Interviewer: We start with a 65-residue minibinder against a helix-turn-helix transcriptional regulator from an unclassified Paraburkholderia, possibly just one domain of it.

Target: MQISLPMRHTAARAICEEKQFEGNSMSIKPKRTTQGPTAALPEPPPPWLDSVLQALEADTTAELSMTDIAVSVNLSKSYFFRIFRRSVGYTPHQWRLRIRIAAAQIDLIELHDGIAQIAQRYGFSDQAHFTRVFRRLVGKTPTSWLANEAPVMTLTT

Starting binder: PPPPPPNPEEDLAVLIEMFGEIAMDILLDVLRTVFKNGKLTREQLRDARDDFIEDFGEMLQEFLN

Predicted structure:
């Protein structure tokens, strides 16, 4: 079954949040503002945050301009980046990059497309770039990661 | 209250923070490789350089545009 864009967006976010605990587990150095998306902040999250998160998570090819997003919520770029990072724990570009990798993980399991096709689908310059970013964020190359997830992929329906 | 107007000094501070985050993320990956394997190959160094150039370039282009 192929997951539609909204379903991939939701599943990719869940993978991203899970990997955040695994990807840097040896040094969880809590930033003063890294209470996470679920944490109670001393101040409420900005009212625009949810809509911006949804837009970035749907933008799996990284085509949205961060300038246009900041303008759409009536903020300077610097203020937008600062508040976003404080609220989410990543800069907008880092969050979007992580979502792109998480969506690629879902496609690797479900679509059986070549790694080069998936890299291009998510806006990476080439397969080598995709593989390096994937390895850095996930901890394994796409091929090695698929081998370790083989039990999840053994269902033949 | 409305957000402050654009400020070149604040823009620079944000760029420096983002540069540092990208650099640290890549440095930590390199250090994990060294601790796991006991060495770092020339190819792994080249990959780290290419990752930094690509990630920082994308971020910088998005911030400036």
């Amino acid at each position: 079954m192929q997951i539609s864009l909204p379903m991939r967006h939701t599943a990719a976010r869940a993978i991203c949040e899970e990997k955040q605990f695994e990807g840097n587990s040896m040094s969880i150095k809590p930033k003063r503002t890294t209470q996470g998306p679920t944490a109670a902040l001393p101040e409420p999250p900005p009212p625009w945050l949810d809509s911006v998160l949804q837009a970035l998570e749907a933008d799996t090819t990284a085509e949205l301009s961060m300038t246009d997003i900041a303008v759409s919520v009536n903020l300077s770029k610097s203020y937008f980046f600062r508040i976003f990072r404080r609220s989410v724990g990543y800069t907008p570009h880092q969050w979007r990059l992580r979502i792109r990798i998480a969506a690629a993980q879902i496609d690797l399991i479900e679509l059986h497309d070549g790694i080069a096709q998936i890299a291009q689908r998510y806006g990476f310059s080439d397969q080598a770039h995709f593989t390096r970013v994937f390895r850095r964020l996930v901890g394994k190359t796409p091929t090695s990661w698929l081998a370790n997830e083989a039990p999840v992929m053994t269902l033949t329906t | 209250p409305p957000p402050p107007p654009p400020n070149p000094e604040e823009d620079l501070a944000v760029l420096i923070e983002m540069f540092g985050e990208i650099a640290m993320d890549i440095l930590l990956d390199v250090l994990r490789t060294v601790f796991k394997n006991g060495k770092l190959t020339r190819e792994q160094l080249r990959d780290a350089r290419d990752d930094f150039i690509e990630d920082f370039g994308e971020m910088l282009q998005e911030f400036l545009n």

How does it sit?

Designer: The binder has two main helices, but the prediction cannot place it on the target with confidence. Every structure and binding effect here comes from evaluating computer-modelled interfaces, not from measurement. Each step is compared with the parent sequence, the best design so far.

Interviewer: What does D47N, in the binder's second helix, do?

Designer: Predicted binding is essentially unchanged, so the parent sequence stays. The swap replaces a negative charge with a neutral amide, and Asn47 rests against the target's Arg132. The start offers no reliable contacts for comparison.

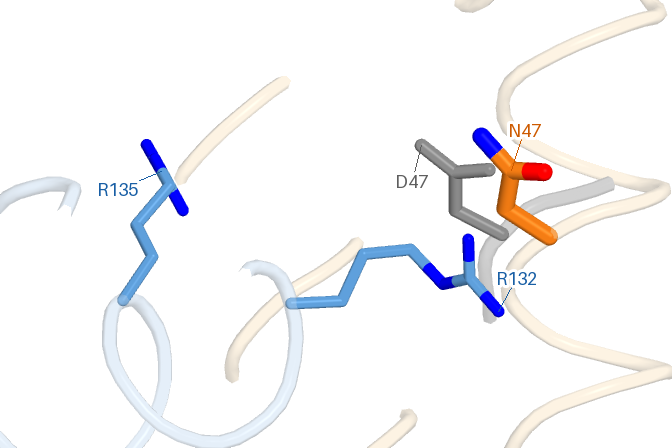
D47N beside target Arg132 and Arg135, with the old side chain gray, the new one orange and target residues blue. These views use one predicted model apiece and draw its polar contacts as dashes; a bond that most other predictions lack is treated as absent in the text.

Interviewer: And P3A+E10D+D47E+F63L?

Designer: That is a predicted loss, and we drop it. These swaps touch the opening loop and both helices, including trading an aromatic ring near the binder's end for leucine. Neither design has a dependable placement, so contacts cannot explain the difference.

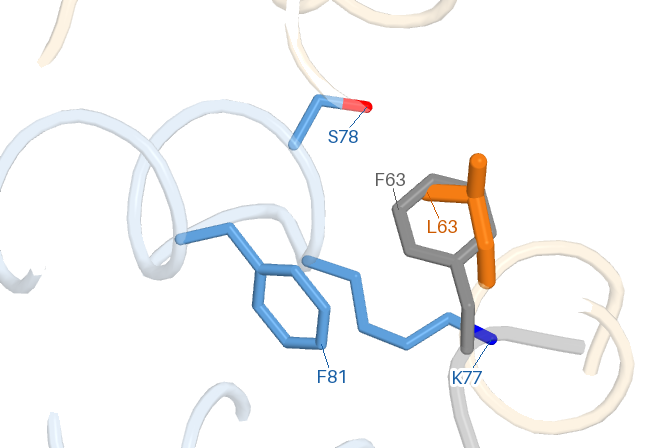
F63L with target Lys77, Ser78 and Phe81.

Interviewer: What about D47N+M59A, both in the second helix?

Designer: The pair is predicted to stabilize the complex and becomes the parent sequence. Asn47 again meets the target's Arg132, while Ala59 nestles against its His93. Since D47N alone makes little difference, M59A probably matters, perhaps because a methyl group lets the helix approach more closely than a long methionine does.

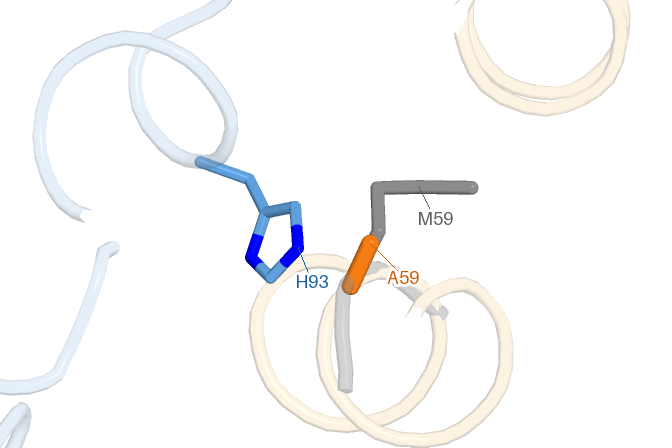
M59A with target His93.

Interviewer: Staying on that helix, D55S+E62P?

Designer: A large predicted loss, so neither is kept. In the parent sequence, Asp55 hydrogen-bonds to the target's His93 and His129 and forms a salt bridge with Arg136. The binder's Glu62 bonds to His93 and pairs with Arg96. The variant, whose placement is uncertain, removes both charges and adds a proline that may disrupt the helix. Either swap could be responsible.

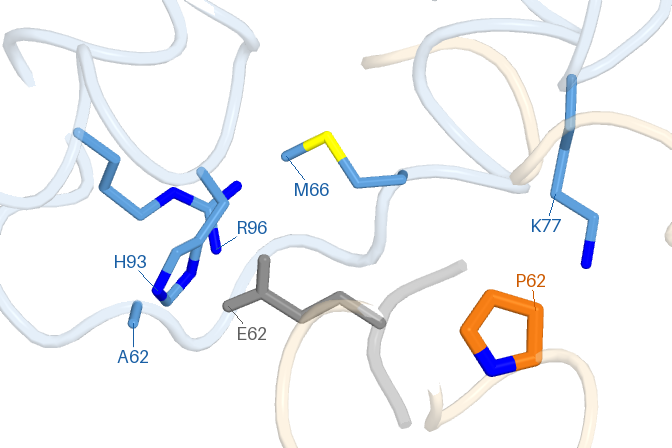
E62P, overlaid on the parent's pose, with target Ala62, Met66, Lys77, His93 and Arg96.

Interviewer: How does E21A+E54R, one swap in each helix, fare?

Designer: It is predicted to bind more tightly, and both carry forward. Glu21 gives up a salt bridge with the target's Arg85, while Ala21 makes a backbone hydrogen bond to its Gln94. Glu54 sits close to the like-charged target Asp126; Arg54 turns that into a salt bridge, still bonding to Ser125 and leaning on His129.

There are possible costs: Arg54 nears the positive target Arg132, and the binder's Asp51 loses its pairing with Arg136. Relief of acid-to-acid repulsion may help, but neither swap is isolated.

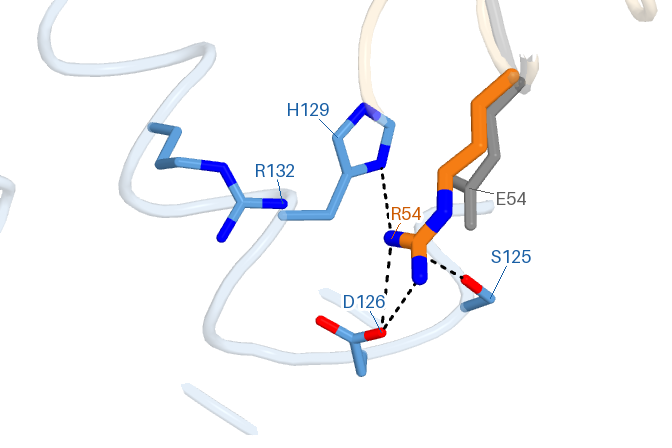
E54R with target Ser125, Asp126, His129 and Arg132.

Interviewer: Next is D25E, in the first helix.

Designer: It is predicted to destabilize the complex severely and is set aside. Asp25 forms a salt bridge with the target's Arg136, whereas the Glu25 variant has no trustworthy placement. The charge is the same and the side chain only one carbon longer, so the contacts leave so large an effect unexplained.

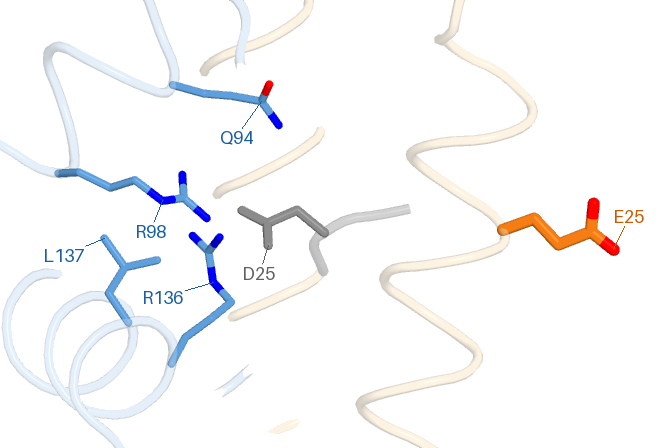
D25E, overlaid on the parent's pose, with target Gln94, Arg98, Arg136 and Leu137.

Interviewer: And R32K, further along that helix?

Designer: The prediction is about level, and the parent sequence keeps Arg32. Neither side chain touches the target consistently, and both are positive, which fits a neutral result.

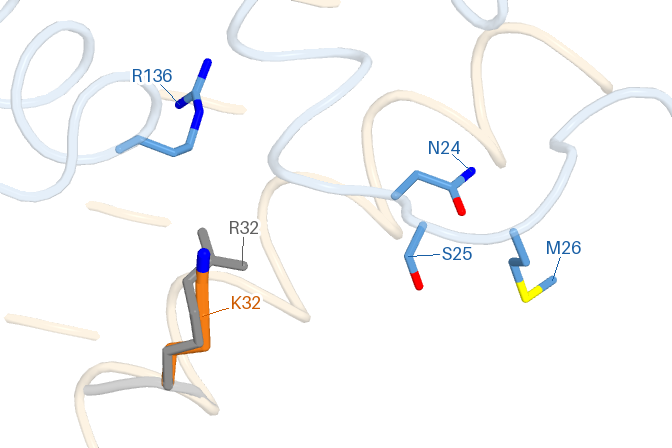
R32K with target Asn24, Ser25, Met26 and Arg136.

Interviewer: What happens with R54I+L60R in the second helix?

Designer: Predicted binding is far weaker, so we discard the pair, and the binder's position becomes uncertain. Isoleucine cannot make Arg54's polar links to the target's Ser125 and Asp126. Leu60 has no lasting target contact, but arginine there might disturb the binder's own packing or add unwelcome positive charge. This step cannot separate those possibilities.

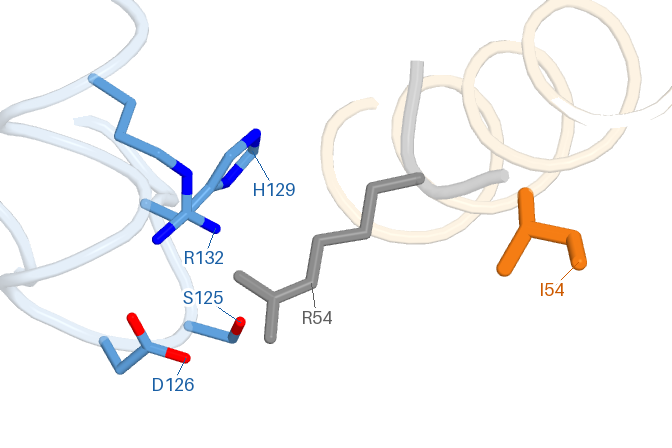
R54I, overlaid on the parent's pose, with target Ser125, Asp126, His129 and Arg132.

Interviewer: Then comes P4L+D25E+L31I+R54I.

Designer: A predicted gain, and all four enter the parent sequence. In the opening loop, Pro4 only grazes the target's Ser76, while Leu4 lies against its Tyr79. Glu25 keeps the salt bridge to target Arg136, adds one to Arg98 and hydrogen-bonds to Gln94. Ile54 gives up the links to target Ser125 and Asp126 but stays against His129, with no positive charge beside Arg132. Position 31 makes no regular contact either way.

D25E and R54I both appear in earlier losses, so their effects seem to depend on the surrounding sequence. No single swap can claim this gain.

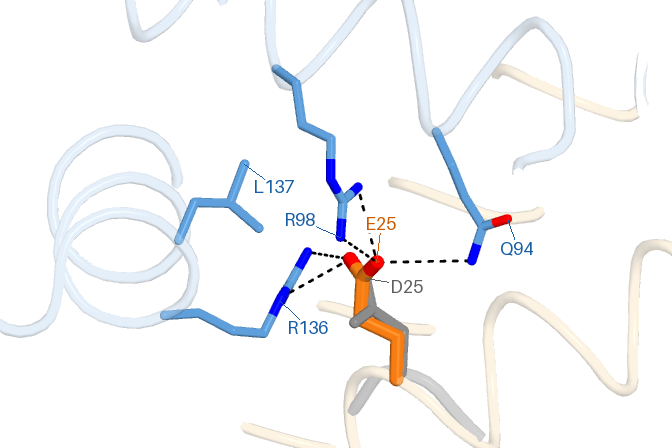
D25E with target Gln94, Arg98, Arg136 and Leu137.

Interviewer: What do you get from L12A+M18Q+T41S+D55L?

Designer: A steep predicted loss, which we leave behind; the model no longer settles on a placement. In the parent sequence, Met18 packs against the target's Phe81, and Asp55 touches His93, bonds to His129 and pairs with Arg136. The swaps make a greasy contact polar and a charged contact greasy, so either could hurt. The binder's Leu12 and Thr41 have no steady partners on the target.

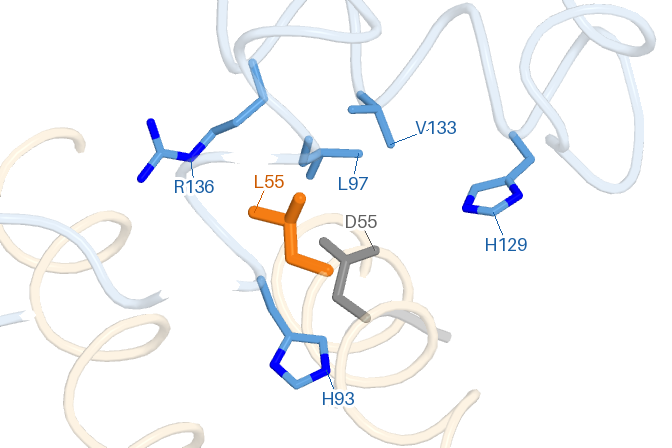
D55L with target His93, Leu97, His129, Val133 and Arg136.

Interviewer: How about P5E, in the opening loop?

Designer: The variant is predicted to bind more tightly and takes over as the parent sequence. The contacts do not explain why: neither residue holds on to the target, and the binder's Glu62 even loses a backbone hydrogen bond with target Met66. Extra negative charge might suit this arginine-rich surface, but that is conjecture.

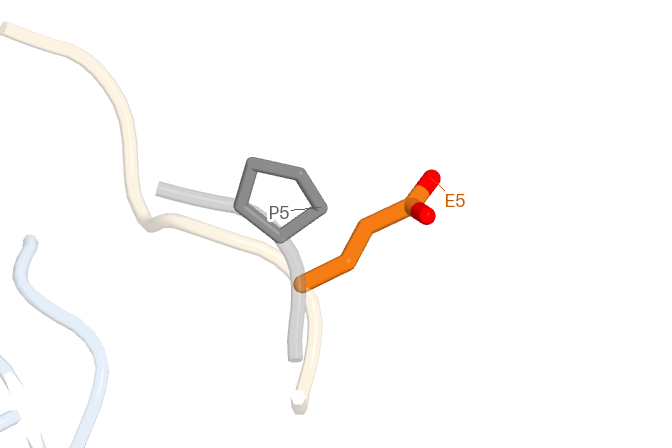
P5E, with no target residue near enough to draw.

Interviewer: And A59M, restoring the original residue?

Designer: That is predicted to destabilize the complex, so Ala59 stays. Both residues touch the target's His93, but with methionine the binder's neighboring Glu58 loses its hydrogen bond to that histidine. Together with the earlier gain involving M59A, this suggests a small side chain leaves room for the polar contacts around it.

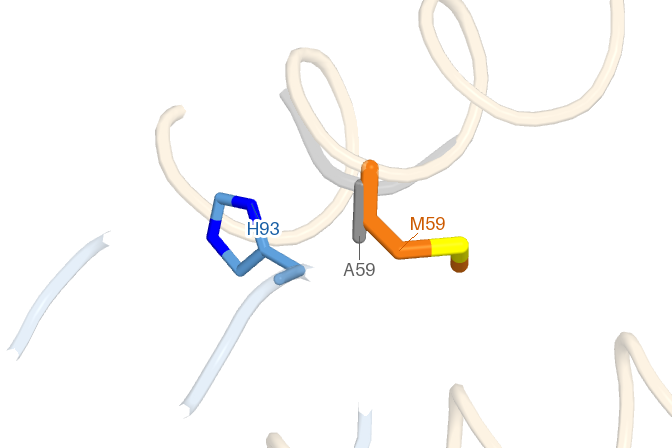
A59M with target His93.

Interviewer: What does M18Q do alone, in the first helix?

Designer: It brings a large predicted loss and is not adopted. Gln18 still touches the target's Phe81 and also reaches Thr91. Elsewhere, the binder's Ile22 and Glu62 make new contacts with target His93, and its Phe63 meets Phe81.

However, the binder's Glu25 loses its salt bridge to Arg136, and Glu58 loses its bonds to His93 and Arg100. A polar amide probably suits the aromatic surface less well than methionine and shifts the interface. New contacts need not make up for lost ones.

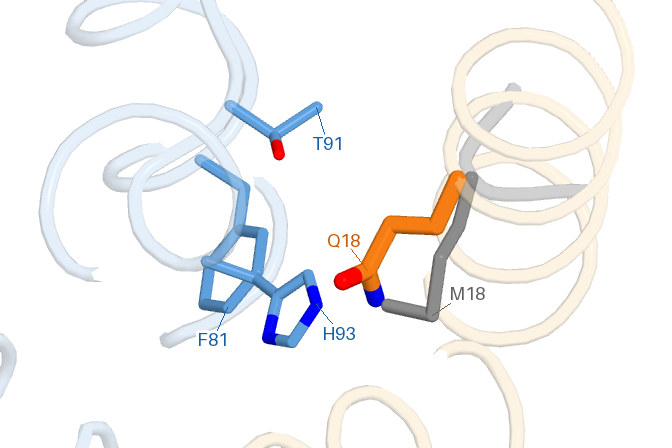
M18Q with target Phe81, Thr91 and His93.

Interviewer: Now take M18V+I54T+E58Y+F63Q.

Designer: This is predicted to bind much more weakly, with no reliable placement, and the parent sequence stands. Every swap alters a contact. Valine shortens the side chain facing the target's Phe81, threonine puts a polar group by His129, and tyrosine removes the charge paired with Arg100. Glutamine replaces the binder's Phe63 ring, which lies across target Met66, Lys77 and Ser78. The blame cannot be divided.

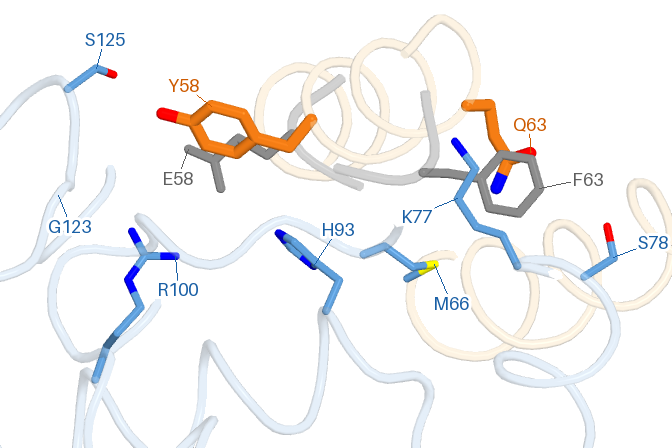
E58Y+F63Q, overlaid on the parent's pose, with target Met66, Lys77, Ser78, His93, Arg100, Gly123 and Ser125.

Interviewer: And L12A+M18Q, both in the first helix?

Designer: The predicted loss is heavy, and the pair is dropped. The model cannot seat this variant confidently. M18Q alone already costs a great deal, so replacing methionine against the target's Phe81 may be explanation enough. We learn little about Leu12, which has no stable target contact.

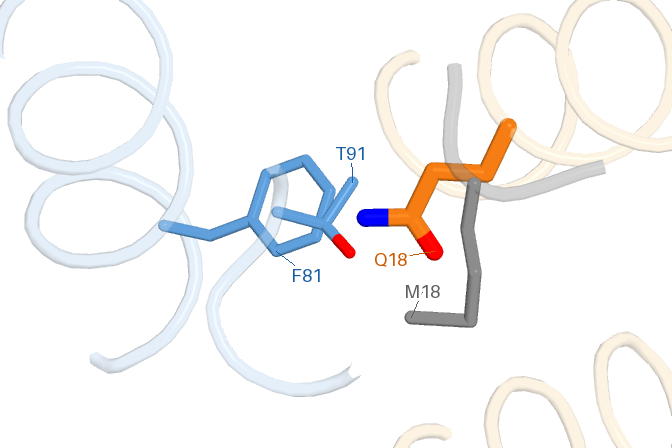
M18Q, overlaid on the parent's pose, with target Phe81 and Thr91.

Interviewer: What about I54T+E62R+F63W+L64A, along the second helix?

Designer: Those swaps are predicted to destabilize the complex greatly, leaving its arrangement uncertain, so none is kept. Arg62 puts a positive charge where glutamate pairs with the target's Arg96. Tryptophan may be too bulky for Phe63's place, and threonine offers target His129 less nonpolar surface. Leu64 bonds to target Lys77 through its backbone, which alanine could also do. The charge reversal is a plausible cause, though not an isolated one.

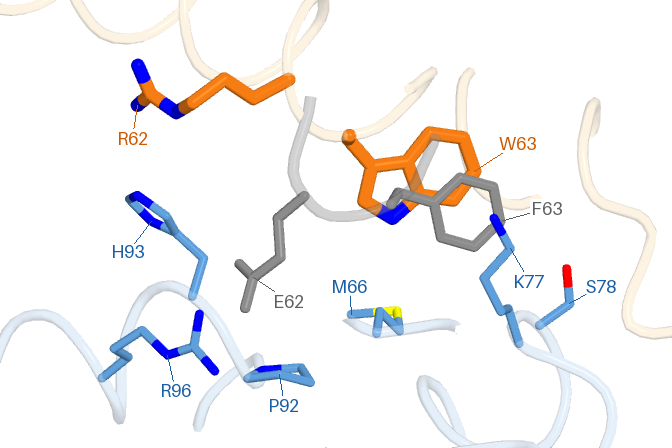
E62R+F63W, overlaid on the parent's pose, with target Met66, Lys77, Ser78, Pro92, His93 and Arg96.

Interviewer: And E10S+V14M+E17K+L64M?

Designer: The prediction shows a large loss and no convincing placement, so the parent sequence holds. Lys17 reverses the charge that pairs with the target's Arg85, and Met14 may crowd the spot where valine fits against its Ser78 and Phe81. The binder's Glu10 only brushes target Ser78 and Arg82, and Leu64 bonds through its backbone, making those less obvious suspects.

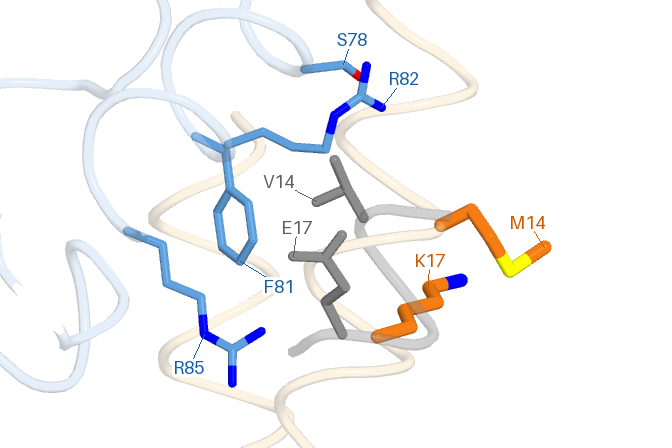
V14M+E17K, overlaid on the parent's pose, with target Ser78, Phe81, Arg82 and Arg85.

Interviewer: Which design comes out best overall?

Designer: The one carrying P4L+P5E+E21A+D25E+L31I+D47N+E54I+M59A relative to the start. It is predicted to bind far more tightly, and its modelled interface is confident.

Final binder: PPPLEPNPEEDLAVLIEMFGAIAMEILLDVIRTVFKNGKLTREQLRNARDDFIIDFGEALQEFLN

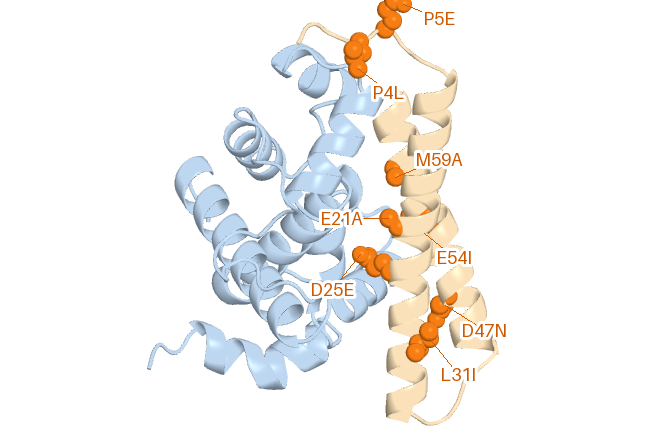
The whole final complex, with the target pale blue, the binder pale orange and side chains that differ from the start as orange spheres.

Interviewer: So what does this target want from a binder?

Designer: The predictions favor acidic side chains facing its arginines. The binder's Glu17 pairs with target Arg85, Glu25 with Arg98 and Arg136, and Asp29 with Arg135. On the second helix, Asp51 pairs with Arg132, Asp55 with Arg136, Glu58 with Arg100 and Glu62 with Arg96. Asp55 and Glu58 also hydrogen-bond to the target's His129 and His93, respectively.

They also favor well-fitted nonpolar groups: the binder's Val14 and Met18 on target Phe81, Leu4 on Tyr79, Ile54 on His129, and Phe63 across Met66, Lys77 and Ser78. The clearest single-swap evidence supports methionine over glutamine at binder position 18, and small alanine over methionine at 59.

They disfavor removing or reversing the acidic charges at binder positions 17, 55, 58 and 62, putting proline in the second helix, or replacing Phe63, although that evidence comes from combined swaps. Binder positions 25 and 54 appear to depend on context, so a swap there is best judged together with the sequence around it.